Biochemist: The target is the alpha subunit of protocatechuate 3,4-dioxygenase from Lentzea.

Target sequence: MTETPGQTVGPFFHHALAYAGDSELVPFGSAGSVVLHGHVYDGAGTPVPDAMIEIRQADASGVVPAVGGSLRRRGAGFTGWGRSCTDSAGRYWFSTVEPGLPFFAVTVFARGLLNRLFTRIYLPGADGAMDGLVAEREPDGRLRFDIHLQGPSETVFFKFPRT

Starting minibinder: MKEKIEKLKKLAHYLKDNPDDEEARKEMKRLIDEIIEIAEKNGLDDAIRIMNAVKKAPPEDAIFKKNVVENFALRHDEKAYNRVWFGSQ

This is the structural model for those sequences.
């Protein structure tokens, strides 16, 4: 391995909120689970090693867990919430189940963004999927989606109503 | 707790533009500590993690603090969160 031993980038995201297990909505390797993964790129196509990705999803039956405060992580049940901080190569990943409401709600944090960004990642074949927001199914069953923060390949990001 | 989170959001926005206001910085720290206490009593481990991250973040990360606190507030408001992410229900 020849990883550059260089400076820790964006220490806040990599240090403060990068906890083991936060990207495993179900334990990695669970029967019937799927991996959602990809890269985060800036406007120049450079990997972003200090991005933080949060997802929220329905369970496999299409039910969004109705729990008091989505901030709760203690407990046995599937919450549909996960967080993944990109590694030194700008990669993120999640271990989860394919949502029955067939998209992941995505929030992106990165150094240099004035506001956090919102999007969706749709499962392949999802009804009503927006062009450019559909994950690629890989031969091994994983779901791939690259997030481009800016530039000619910029991911479609949503704007919410002001009211 | 919801009221405390909204106050924290307003402080984060204010301090981004007024970093030298010492009284506001003290209030923010106090408010964060109050939120952590409630989170500990209720087993909200992620809330504790997020609040500590905001407390430790240096002044040059003011935009990041605002973004994290805004997201924290949205996540804590379950009705608003679901409306944003899963459509009008």

What is the site like?

Structural biologist: It mixes hydrophobic target residues, including F13, L71, W81 and F109, with charged ones, including E54, R83 and a loop carrying R72, R73 and R74. The binder meets it mainly through helices 3, 4 and 5. All structures and binding effects here are model predictions, so experiments might show something different.

Biochemist: What do the binder changes A57F and Y81F do?

Structural biologist: Loop residue A57 has no stable contact, while Y81 in helix 5 rests against target R56. The pair ranks lower, so the start remains the working design. F57 only grazes target A16, and F81 keeps target R56 and adds W81. These contacts don't explain the drop.

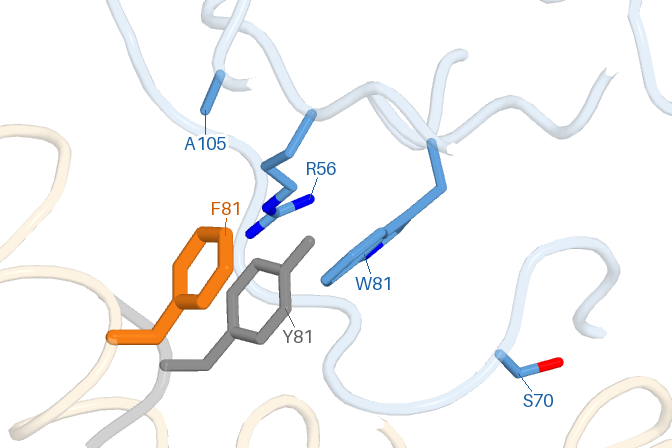
Y81F, with the old side chain in gray, the new one in orange, and target R56, S70, W81 and A105 in blue. In every panel, a dashed line is a polar contact in that particular model; a bond that most other predictions lack is treated as absent in the text.

Biochemist: How about L44W with N71R?

Structural biologist: Loop residue L44 brushes target R72. N71 in helix 4 hydrogen-bonds to target E54 and lies against F109 and R116. This step is predicted to diminish binding sharply and is dropped. W44 meets target R73, while R71 forms a salt bridge with E54 and contacts W81, T107 and F109. The added bulk may fit poorly, though either change could be responsible.

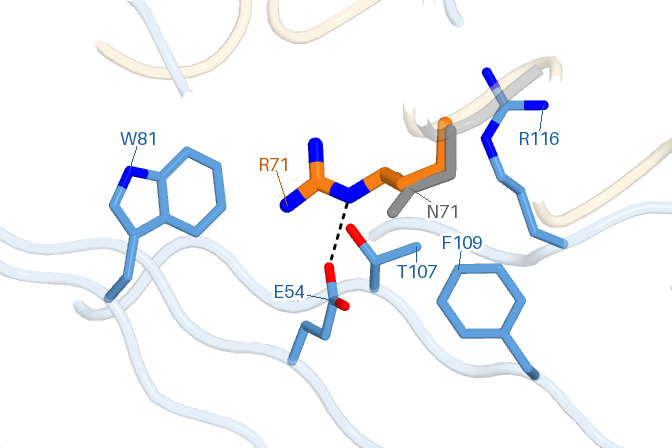
N71R among target E54, W81, T107, F109 and R116.

Biochemist: And D46S with I50V, in helix 3?

Structural biologist: D46 forms a salt bridge with target R83, close to the like-charged D22, and I50 lightly touches target L17 and R83. The variant scores far below the working design. S46 rests on target L71 without the bridge, and V50 keeps the same faint contacts. Losing the charge pair is the likelier cause, but it isn't isolated.

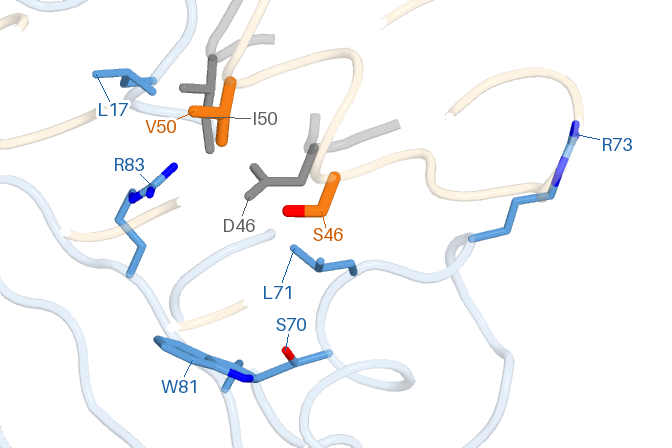
D46S and I50V near target L17, L71 and R83.

Biochemist: What happens with N71Y and V84F?

Structural biologist: N71 has its hydrogen bond to target E54, and V84 in helix 5 leans on target F160. Together the changes are expected to reduce affinity, so neither stays. Y71 hydrogen-bonds to target E54 and R83 and touches M52 and F109, while F84 adds target P161. As with arginine, a large residue at binder position 71 may be awkward despite its contacts, though F84 could contribute.

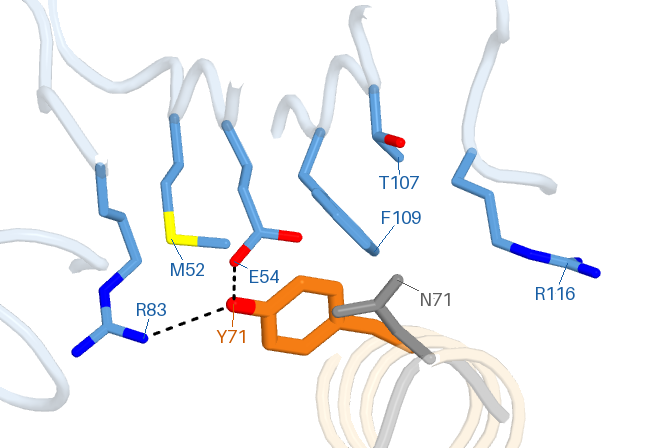
N71Y with target M52, E54, R83 and F109.

Biochemist: What about G43D alone?

Structural biologist: This loop glycine just grazes target R74. The change is predicted to boost binding and enters the working design. D43 itself only brushes target R72, but binder L44 now rests on target L71, and binder D45 trades its R74 salt bridge for hydrogen bonds to the target backbone at L71 and R73. An acid may suit this arginine-rich loop and help its neighbors settle there.

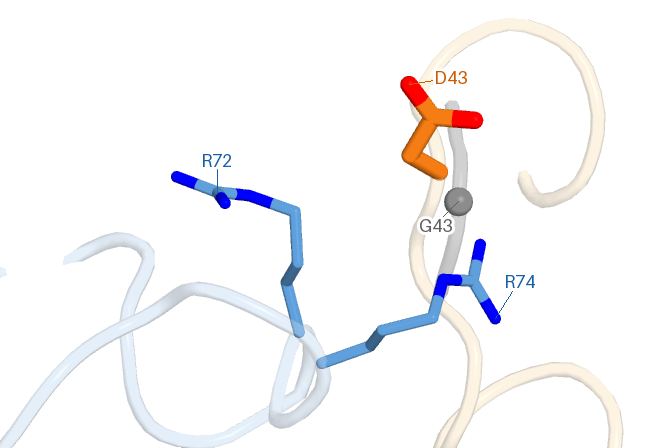
G43D beside target R72 and R74.

Biochemist: How does F64W fare?

Structural biologist: F64 in helix 4 sits against target F12 and F13. The variant ranks about level with the working design, which keeps phenylalanine. W64 touches target F13 and L17, apparently exchanging one hydrophobic contact for a comparable one.

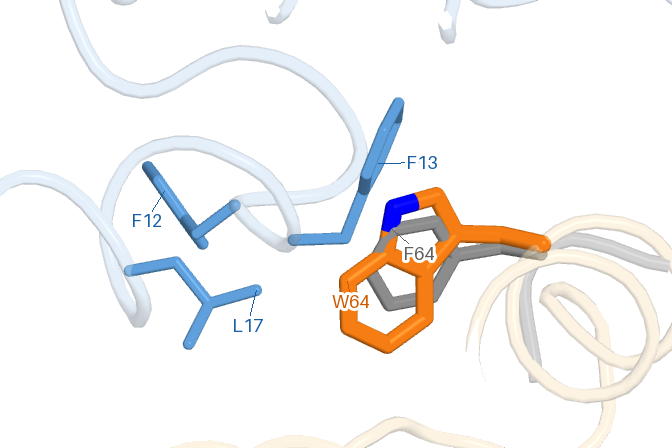
F64W with target F12, F13 and L17.

Biochemist: And A57F paired with N67Y?

Structural biologist: In the working design, A57 touches target F12, and N67 in helix 4 lies against target F109 and N115. The pair ranks far lower and is set aside. F57 holds no lasting contact, while Y67 adds target L114 and a hydrogen bond to the A110 backbone. Both variants containing A57F lose ground, hinting that the ring fits poorly, but neither tests it alone.

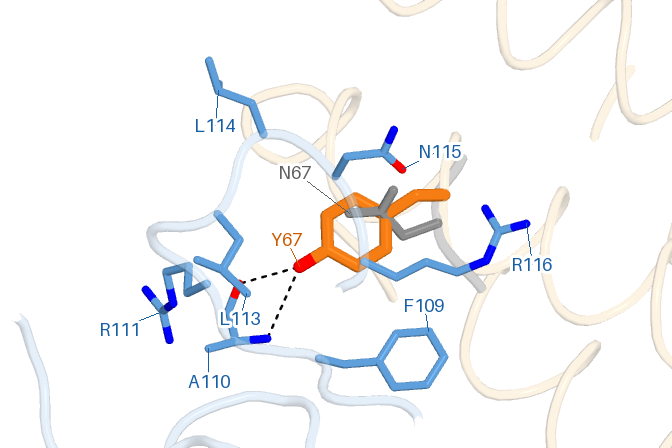
N67Y among target F109, A110, L114 and N115.

Biochemist: What does K66F do?

Structural biologist: K66 in helix 4 hydrogen-bonds to target N115 and the L114 backbone. Replacing it is expected to reduce affinity greatly, so lysine stays. F66 finds no steady partner, and the binder shifts, losing contacts at target L71 and R73. The lysine's hydrogen bonds, which a phenyl ring cannot make, probably help position the binder.

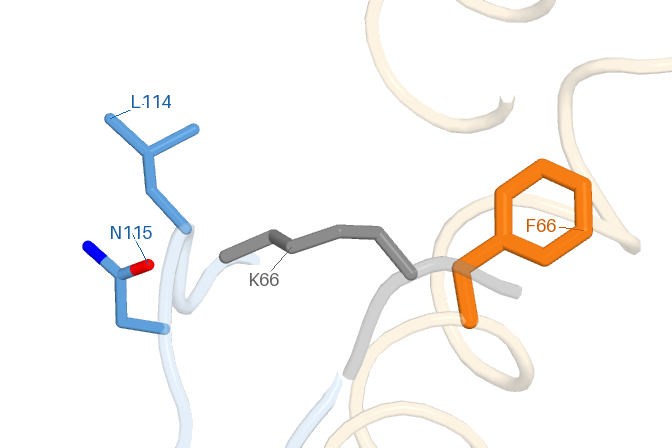
K66F beside target L114 and N115.

Biochemist: What about D46L?

Structural biologist: Besides pairing with target R83, D46 now contacts L71, R73 and W81, with a backbone hydrogen bond to L71. Leucine scores far below it and is not kept. The variant has no reliably predicted placement, so its contacts can't be read. Removing the acid beside target R83 is a plausible cause, consistent with the serine variant.

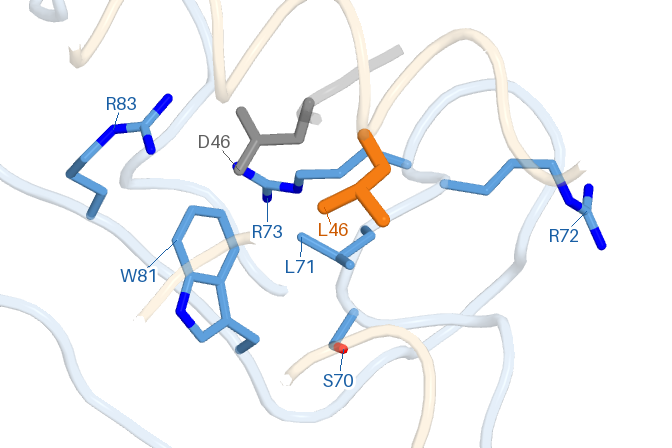
D46L laid onto the earlier design's pose, with target L71, R73, W81 and R83.

Biochemist: And L44V?

Structural biologist: L44 rests on target L71. Valine ranks lower, so leucine remains. V44 makes no consistent contact, and binder D45 loses its hydrogen bonds to the target backbone at L71 and R73. The shorter side chain probably lacks the reach to hold the loops together.

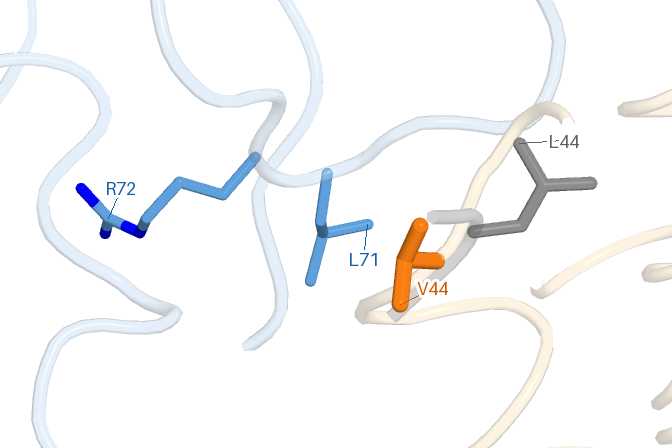
L44V near target L71 and R72.

Biochemist: How do I63T and E78F fare together?

Structural biologist: I63 in helix 4 contacts target L114, and E78 in helix 5 skims target A66, V67 and G68. This step is predicted to diminish binding substantially and is discarded. T63 still meets L114 and F78 lies more fully on that target loop, but binder D45 loses hydrogen bonds to the target backbone. That distant loosening may matter, though it can't be assigned to either change.

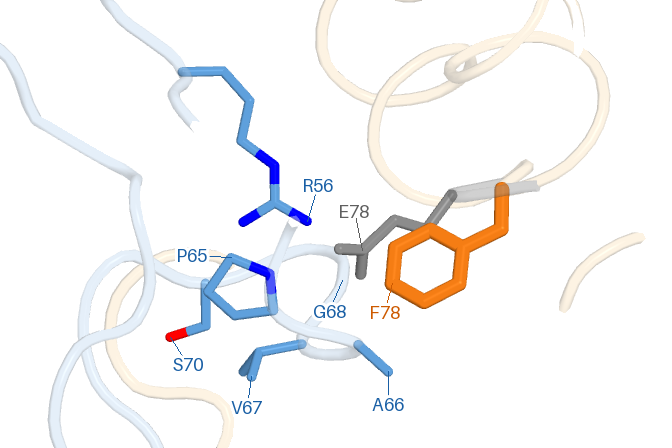
E78F alongside target A66, V67 and G68.

Biochemist: What about L44E with D46I?

Structural biologist: Both original residues touch target L71, and D46 pairs with target R83. The variant scores far below the working design. E44 and I46 keep contact with L71, and I46 also meets target Y19, R72 and R73, but the R83 bridge is gone, as is the one between binder R49 and target D22. Hydrophobic contact seems a poor substitute for the acid, although L44E may share the blame.

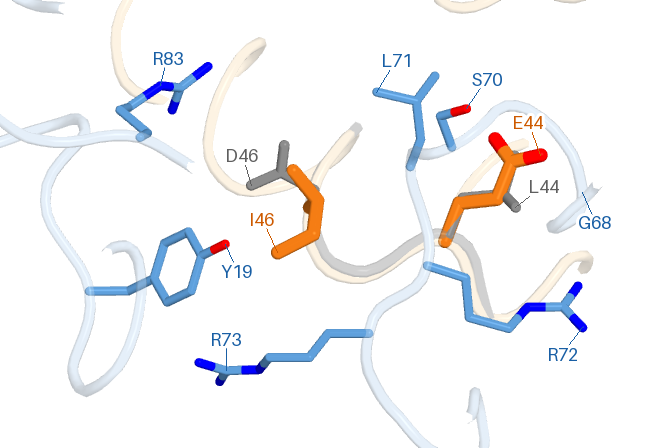
D46I and L44E with target Y19, L71, R72, R73 and R83.

Biochemist: And A57P with D61P?

Structural biologist: In this binder loop, A57 touches target F12 and D61 forms a salt bridge with target R111. The pair ranks far lower and is dropped. No dependable bound arrangement emerges, so there are no new contacts to interpret. Proline cannot supply the charge pair, and its rigidity may distort the loop.

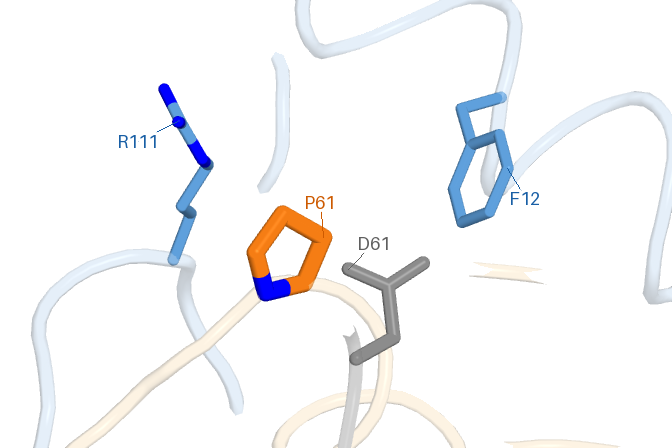
D61P with target F12 and R111.

Biochemist: What happens with D46E and W85L?

Structural biologist: D46 pairs with target R83 but sits near the acidic D22, while W85 in helix 5 lies on target A105 and F118. This step is expected to enhance affinity, and both changes join the working design. E46 keeps the R83 bridge and the L71 backbone bond without the close approach to D22. L85 retains target A105 and F118, adding R56 and a backbone hydrogen bond to R120. Less repulsion or a better leucine fit could explain the gain, and the two can't be separated.

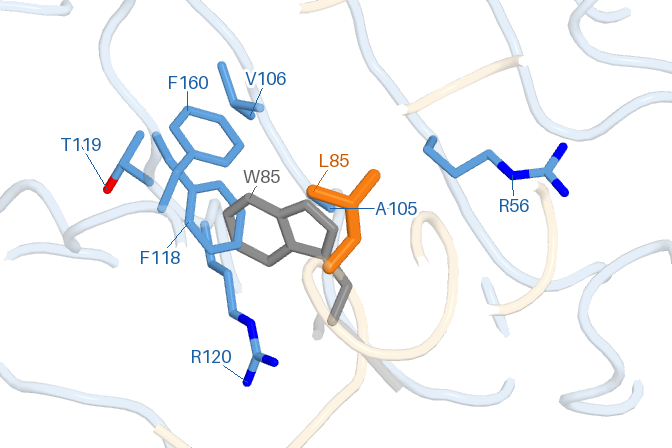
W85L among target R56, A105, F118 and R120.

Biochemist: How about D43Y with N67S?

Structural biologist: D43 now forms salt bridges with target R72 and R74, and N67 contacts target F109, N115 and R116. Predicted binding is essentially unchanged, and neither change is adopted. Y43 only brushes those loop arginines, while S67 keeps F109 and hydrogen-bonds to the R116 backbone. Either both positions tolerate these residues, or a loss and a gain cancel.

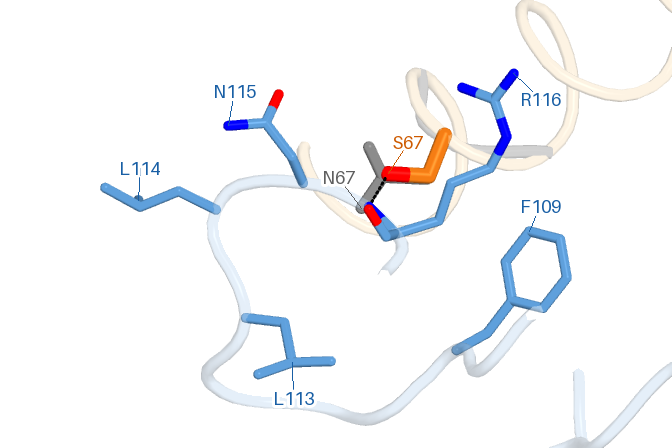
N67S beside target F109, N115 and R116.

Biochemist: Which design is best overall?

Structural biologist: The one carrying G43D, D46E and W85L. It ranks far higher than the start, and its interface is predicted with confidence.

Final sequence: MKEKIEKLKKLAHYLKDNPDDEEARKEMKRLIDEIIEIAEKNDLDEAIRIMNAVKKAPPEDAIFKKNVVENFALRHDEKAYNRVLFGSQ

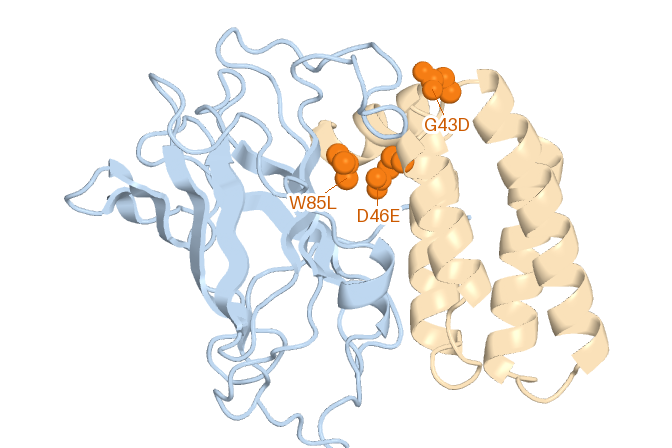
The final complex, with the target in pale blue, the binder in pale orange, and the G43D, D46E and W85L side chains as orange spheres.

Biochemist: So what does this target want from a binder?

Structural biologist: The predictions favor an acid at binder position 46 facing target R83, since every variant without one ranks far lower. Nearby, they favor leucine at 44 against target L71, with binder D45 bonding to the arginine-rich loop. Aspartate is preferred to glycine at 43, though its charge may not be essential.

In helix 4, they favor hydrogen-bonding K66 and accept either phenylalanine or tryptophan at 64. Compact polar residues seem to suit 67 and 71, although that evidence comes from paired changes. The same caution applies to leucine at 85, which covers target A105 and F118.

They argue against losing the acid at 46, shortening L44 or putting a ring at 66 and, less certainly, against prolines at 57 and 61 or bulky residues at 57, 67 and 71. Larger side chains often add contacts here without improving predicted binding.